Nanobody substitutions against an iron-molybdenum cofactor biosynthesis domain

A helical glutamate stands out at this binding site, where the nanobody's CDR2 loop meets it with both backbone and side chains. It belongs to the target, a dinitrogenase iron-molybdenum cofactor biosynthesis domain-containing protein from Bacillaceae. All structures and binding outcomes here are computed, not measured.

Target sequence: MIIAMVLGEKETIVPIIEGKVIRLYDVKSGDVQDFENPALKVDTGKRGAVIKWLNERGVHILCSPPSMLCELSYETAKQANFRYYRVQKNTPFFSVKQELASNQLELTEALPKNEIEPSLIPKVSK

Starting nanobody: QWQLVESGGGLVQAGGSLRLSCTASGFTSSKLITGWYRQTAGNEREWVAAIQIYDRTAYADSVKGRFTISRDNAKNTVYLQMNSLKPEDTAVYYCAAVRFSPSNLFDVEVYWGQGTPVTVSS

A model of the two together, with the target as the first chain:
């Protein structure tokens, strides 16, 4: 089981747009793989870019603080059958590992609406 | 195939009301973010209001309390109810919508209507 997360300073779990590193954590082996956050490579649709990047790699479990997804990216993730471990913003990765090992995190198919950001409104060129 | 059509614009006296409609045709999904914009000659389009996929709404400060955005999913239509109209609301009103690409669920597309003129006379 591979869980994706975005990391801020000191390996804390942060929303997609706030971190420079995306981590893939293999719960069975304990191995981690760190990548540059794909959101850094685009100007628009940052959250959707990460969901696409994960889907292409067969990763469909996301460690999700509030504001991880917006309405558009959440709908995209739902259509790609993503599931979630909900955490608080700035939770250390070490704490997530302990909570998983002690069954203190529940895997869900849905996020509360108050944790989903509004999507960006289209800009006008002209 | 894909288009947005605005309607409901016209000439109205200050203090009056109009209801604008934005009808989407050529697609089967109701999962749209829709915004209303307005434009006067020589200026950039100004955002007015938006309705999100889950029906959360937002308004520009200049229209709060006077304008209401709503949606009828059965008709693929978003409305802008404009009350207590002022001469400064005179503009061409445009709708824009964001939808998922039919060819790739990870791509989104932005569509614009052609506009409906609103004139508010004093």
């Amino acid at each position: 089981m591979i869980i994706a997360m975005v990391l801020g300073e000191k390996e804390t779990i942060v929303p997609i747009i706030e971190g420079k590193v995306i981590r893939l954590y293999d719960v069975k082996s304990g191995d981690v793989q760190d990548f540059e956050n794909p959101a850094l490579k685009v100007d628009t649709g940052k959250r959707g870019a990460v969901i696409k990047w994960l889907n292409e790699r067969g990763v469909h479990i996301l460690c999700s603080p509030p504001s991880m997804l917006c309405e558009l990216s959440y709908e995209t993730a739902k259509q790609a059958n993503f599931r979630y471990y909900r955490v608080q913003k700035n939770t250390p990765f070490f704490s997530v590992k302990q909570e998983l090992a002690s069954n203190q995190l529940e895997l869900t198919e849905a996020l509360p609406k108050n944790e989903i950001e509004p999507s960006l409104i289209p800009k006008v060129s002209k | 195939q894909w288009q947005l059509v605005e309607s409901g614009g016209g000439l109205v006296q200050a203090g009056g009301s109009l209801r604008l409609s934005c009808t989407a045709s050529g697609f089967t999904s109701s999962k749209l973010i829709t915004g209303w914009y307005r434009q006067t000659a020589g200026n950039e389009r100004e955002w007015v209001a938006a309705i999100q996929i889950y029906d959360r709404t937002a308004y520009a400060d200049s229209v709060k309390g006077r304008f209401t955005i709503s949606r009828d999913n059965a008709k693929n239509t978003v409305y802008l109810q404009m009350n207590s109209l002022k001469p400064e609301d005179t503009a061409v009103y445009y709708c824009a919508a964001v939808r998922f690409s039919p060819s790739n669920l990870f791509d989104v597309e932005v569509y614009w209507g052609q506009g409906t003129p609103v004139t508010v006379s004093s």

Numbering runs sequentially along each chain, without an antibody scheme, making that glutamate E71. Every substitution is in the binder and is made on the current lead, the best design so far.

If the binder carried Y54->F and F100->L, would its predicted binding get stronger? Yes, and this variant becomes the current lead. In CDR2, losing the hydroxyl removes a hydrogen bond to target E75, but the ring stays against E71 and Y74 and now reaches K113 and I116. In CDR3, L100 keeps target L72 and E75 while giving up T76. The ring's new packing may help, though neither substitution is tested alone.

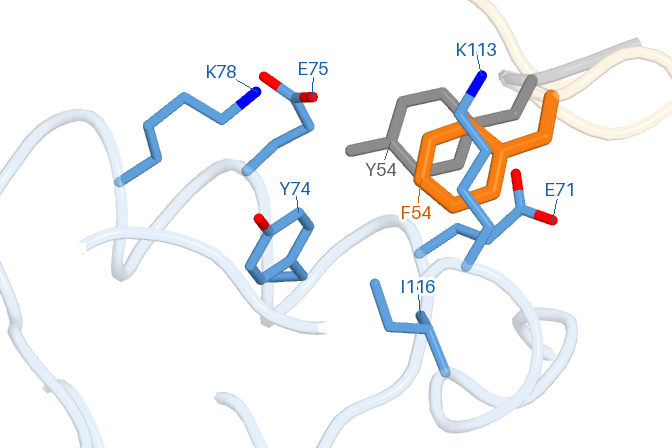
Y54->F near target E71, Y74, E75 and I116, with the old side chain gray, the new one orange and target residues blue. The close-ups each come from a single predicted structure, whose polar contacts are dashed; the text counts only contacts that most of the models share.

In what direction, if any, would K31->R move predicted binding? It stays about where it is, and the lead keeps K31. This CDR1 lysine lies near the like-charged target K78, whereas arginine rests against E75. Both are positive, which may explain why the exchange matters little.

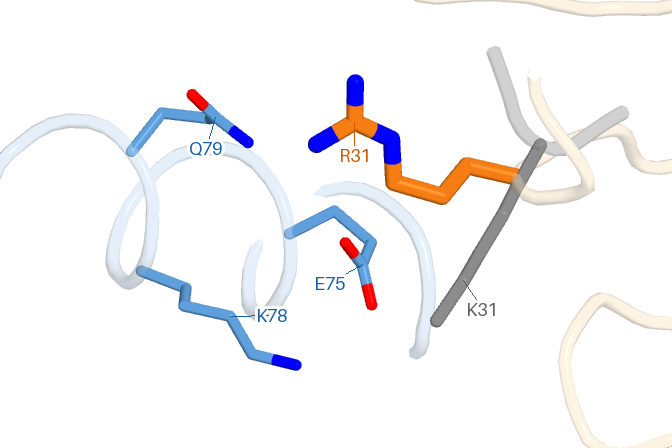
K31->R beside target E75, K78 and Q79.

How should the R56->I variant rank against the current lead? Far below it in predicted binding. Binder R56 forms a salt bridge with target E71, hydrogen-bonds to the I116 backbone and touches P118. The variant has no reliable modelled pose, but an isoleucine side chain can supply neither polar interaction, a likely reason for the drop.

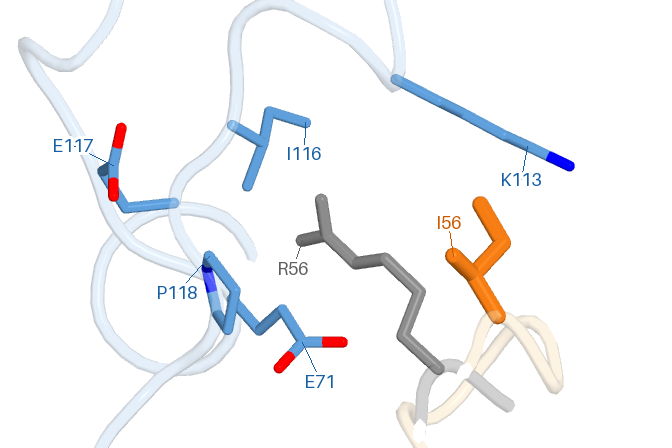
R56->I with target E71, I116 and P118.

Would T34->M with L100->I strengthen binding? Yes, it is predicted to, and both carry forward. Binder residue 34 has no steady target contact in either form, and I100 touches target L72 and E75 as leucine does. Binder V110 loses target P122. These contacts do not explain the gain.

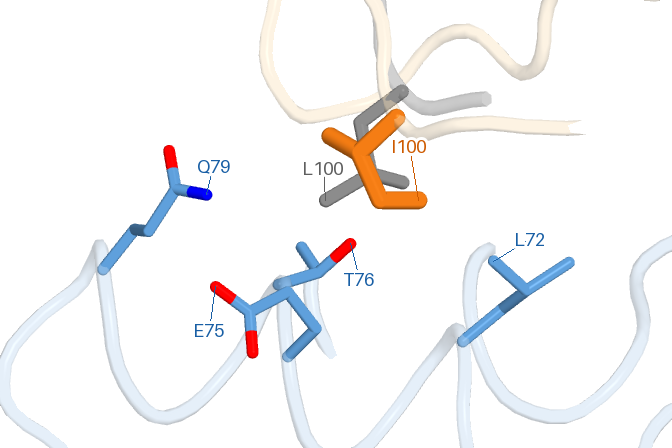
L100->I beside target L72, E75 and T76.

Which way, if any, would F54->Y with R56->K move predicted binding? Sharply downward. Tyrosine regains the hydrogen bond to target E75 but leaves Y74 and I116. Lysine keeps only target P118, losing the E71 salt bridge and the bond to the I116 backbone. Positive charge alone may not replace arginine's branched, hydrogen-bonding tip, although either substitution could contribute.

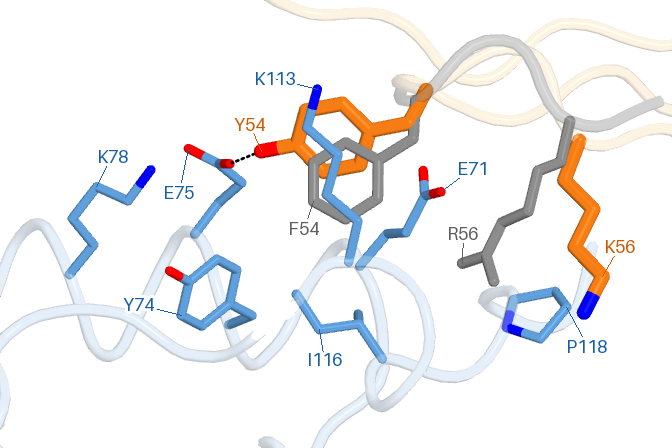
F54->Y and R56->K among target E71, Y74, E75, I116 and P118.

Where should a variant with I53->R and I100->F rank? Far below the current lead in predicted binding. In the lead, I53 lies against target E71 and bonds to it through its backbone, while I100 covers target L72 and E75. The bulkier replacements may fit poorly, but the variant cannot be placed reliably enough to tell.

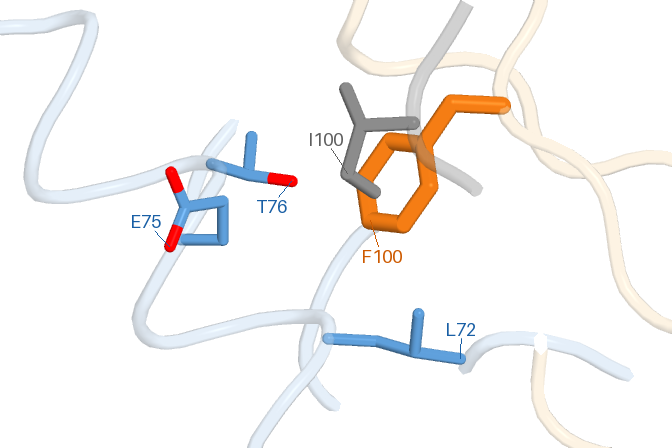
I100->F with target L72, E75 and T76.

If the binder carried S29->F, would its computed binding get stronger? Yes, and F29 joins the lead. Neither residue makes lasting contact with the target. Binder K31 no longer sits near target K78, so an indirect adjustment of CDR1 that eases charge repulsion is one possible explanation.

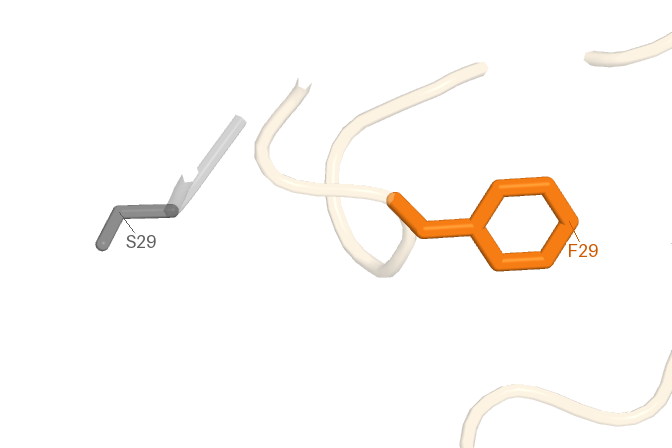
S29->F, with the old binder laid onto the new pose and no target residue close enough to draw.

In what direction would I53->L with L105->P move binding? Steeply downward, by prediction. L53 keeps the contacts with target E71, and P105 keeps those with T76 while adding Q79. Farther off, framework contacts rearrange, and binder R45 loses its packing and backbone hydrogen bond with target S125. Altered loop shape may be responsible, since the local contacts show no loss.

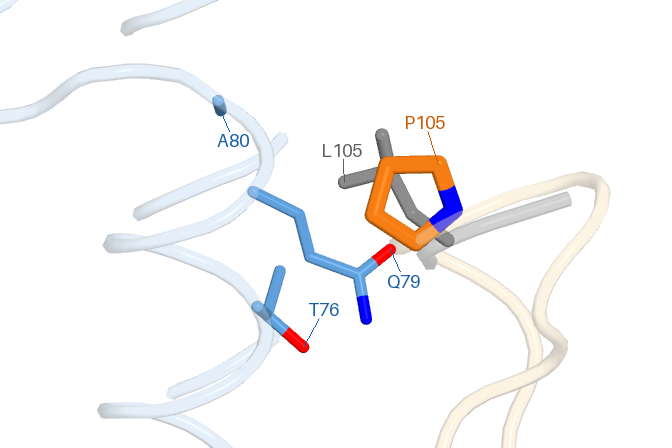
L105->P beside target T76, Q79 and A80.

How should I53->R with I100->N rank against the current lead? Far lower in modelled binding. R53 adds a hydrogen bond to the target's E71 backbone, and N100 bonds to target T76 and the L72 backbone. However, residue 100 stops packing against L72, and binder K31 loses a salt bridge that it makes with target E75 in the lead. The new hydrogen bonds may not repay the cost of taking polar groups out of water.

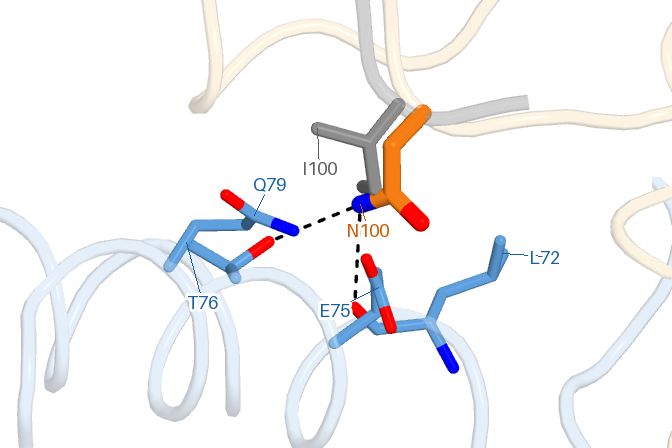
I100->N near target L72, E75 and T76.

Would Q52->Y make predicted binding stronger? No, it would weaken instead. Binder Q52 lies against target E71 and P118 and hydrogen-bonds to the S119 backbone. Tyrosine retains only P118, suggesting that its rigid ring cannot place a polar group where glutamine does.

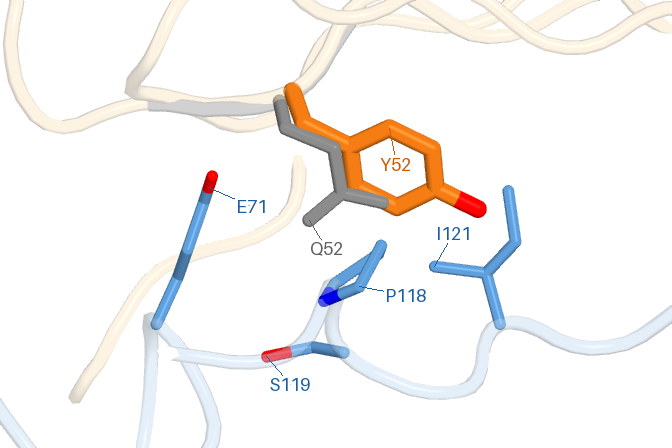
Q52->Y among target E71, P118 and S119.

Which way would F54->Y with F106->N shift computed binding? Downward. Y54 again gains a bond to target E75 and loses I116. Binder F106 spreads across target I51, K52, N55 and T76, whereas asparagine reaches only A49. The salt bridge from binder K31 to E75 also goes. Lost aromatic coverage is a plausible cause, though this pair does not isolate it.

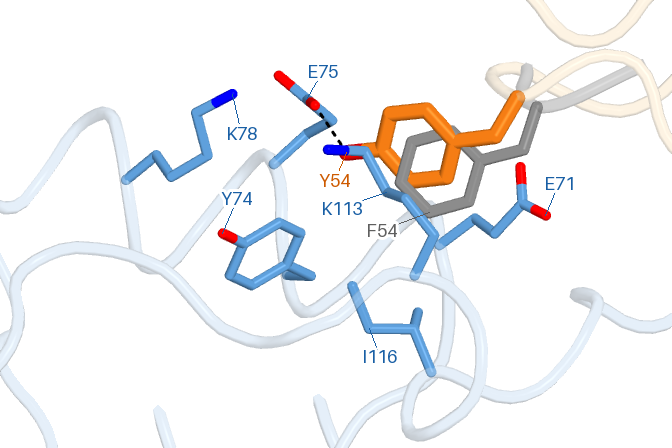
F54->Y near target E71, Y74, E75 and I116.

Where does Q52->H with L105->T stand against the current lead? Far below it in predicted binding. Histidine hydrogen-bonds to target E71 in place of the S119 backbone. T105 keeps its backbone bond to target T76 but loses the packing there, and binder F54 leaves target Y74. The missing S119 bond, shared with Q52->Y, may be part of the cost.

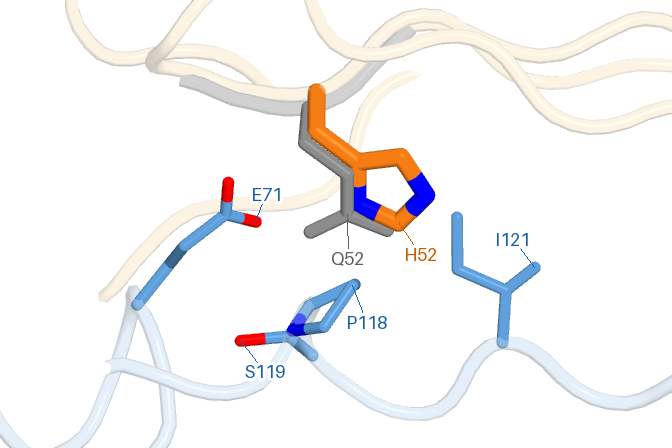
Q52->H beside target E71, P118 and S119.

If the binder carried F106->L, would it be expected to bind more strongly? No, more weakly. Leucine holds target K52 but loses I51, N55 and T76, and binder I100 slips off target E75. Being hydrophobic seems insufficient here without the ring's breadth.

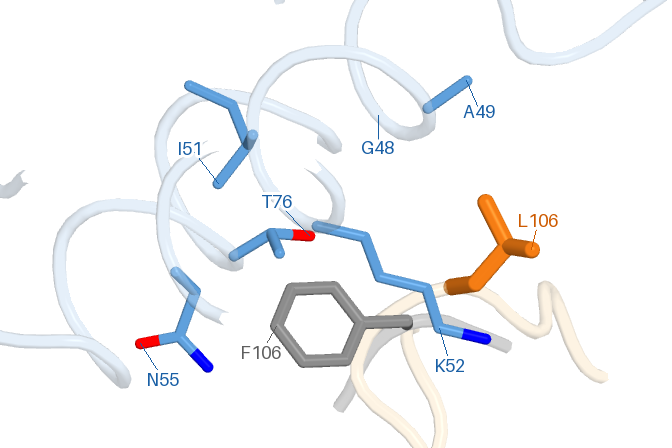
F106->L among target I51, K52, N55 and T76.

In what direction, if any, would R99->G move predicted binding? Upward, and G99 enters the lead. Both residues only graze target L72, and binder L105 loses its packing against T76, so the contacts offer no explanation. Glycine may let CDR3 adopt a more comfortable backbone shape.

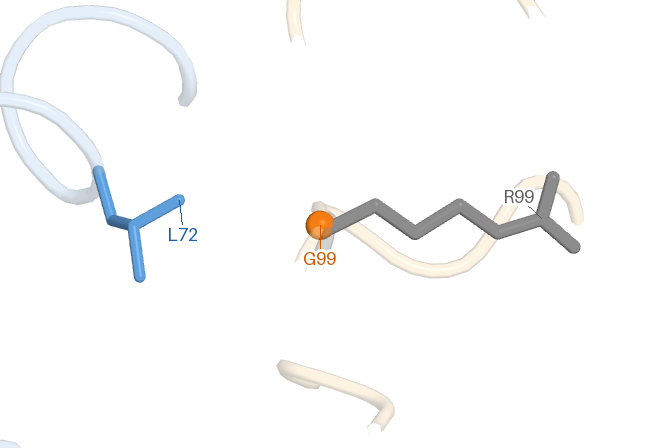
R99->G near target L72.

How should I33->L with I100->V be ranked? Below the current lead in predicted binding. L33 keeps target I121 and V100 keeps E75, but both lose L72, as does binder V108. Binder R45 also parts from target S125. Even these conservative substitutions appear to loosen the hydrophobic cluster around L72.

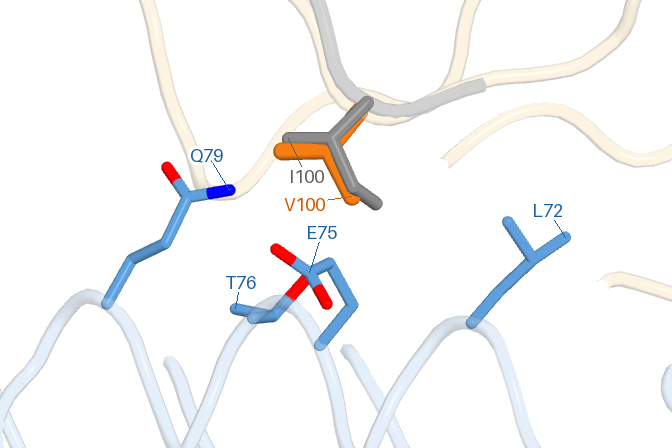
I100->V beside target L72, E75 and T76.

Would I33->N strengthen modelled binding? No, it would weaken greatly. Asparagine still touches target I121 but not L72. Binder I100 gains target T76, yet Q52 loses target E71 and R45 loses its backbone bond to S125. A polar amide probably suits the space between a leucine and an isoleucine poorly.

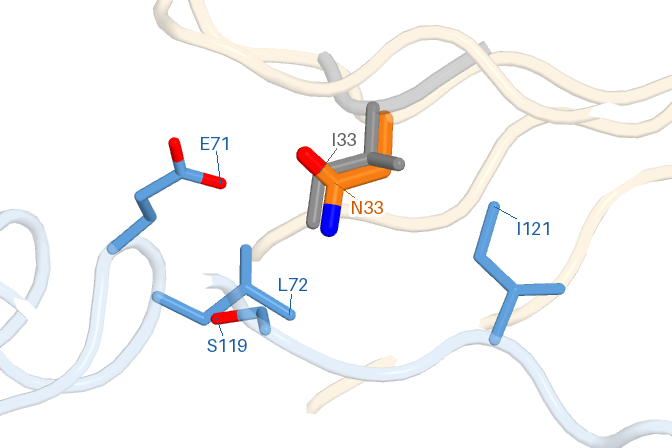
I33->N with target E71, L72 and I121.

Which way would I33->W with Q52->N move predicted binding? Far downward. In the lead, I33 spans target L72 and I121, and Q52 reaches the S119 backbone. Tryptophan may be too large and asparagine too short, but no dependable pose is available to check either idea.

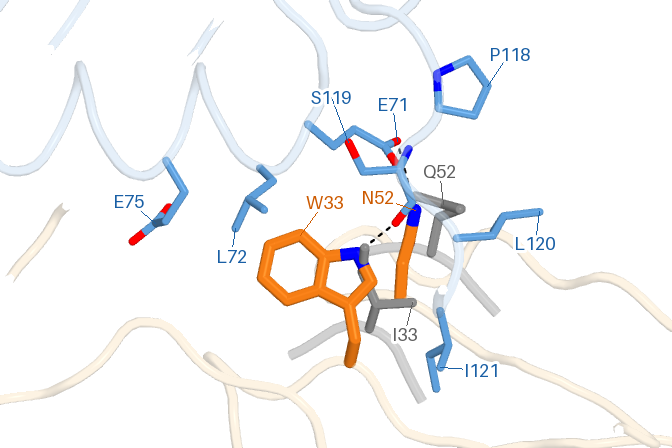
I33->W and Q52->N among target E71, L72, S119 and I121.

The best design overall carries S29->F, T34->M, Y54->F, R99->G and F100->I, and its predicted binding ranks far above the starting nanobody's.

Final sequence: QWQLVESGGGLVQAGGSLRLSCTASGFTFSKLIMGWYRQTAGNEREWVAAIQIFDRTAYADSVKGRFTISRDNAKNTVYLQMNSLKPEDTAVYYCAAVGISPSNLFDVEVYWGQGTPVTVSS

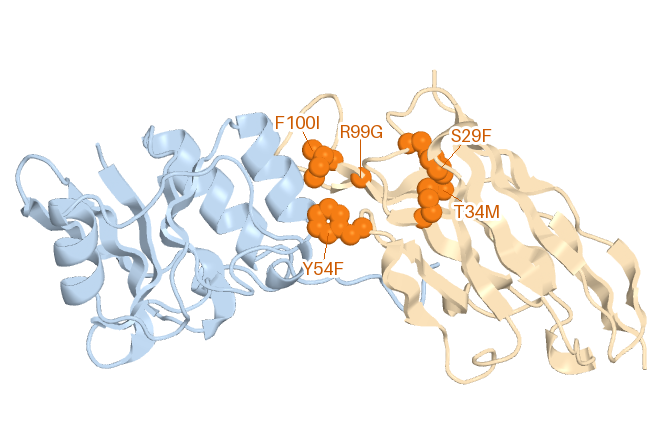
The whole final complex, with the target pale blue, the binder pale orange and side chains that differ from the start as orange spheres.

What does this target want from a binder? The predictions favor a CDR2 that surrounds target E71, with backbone hydrogen bonds from I53 and F54, a salt bridge from R56, and Q52 reaching on to the target's S119 backbone. They favor isoleucines at binder positions 33 and 100, joining V108 around target L72, and a broad phenylalanine at 106 across target I51, K52, N55 and T76. In the confidently modelled final interface, binder K31 also pairs with target E75, while framework Y37, W47 and R45 hydrogen-bond to the backbone of target P122, K123 and S125. Binder F29 and G99 are favored despite little or no direct contact.

The predictions argue against replacing binder Q52 or R56, shrinking F106 or making position 33 polar. Variants that change I53 or L105 also fare badly, though always with a second substitution present. Overall, they favor preserving hydrophobic packing and bonds to the target's backbone over trading them for new polar contacts.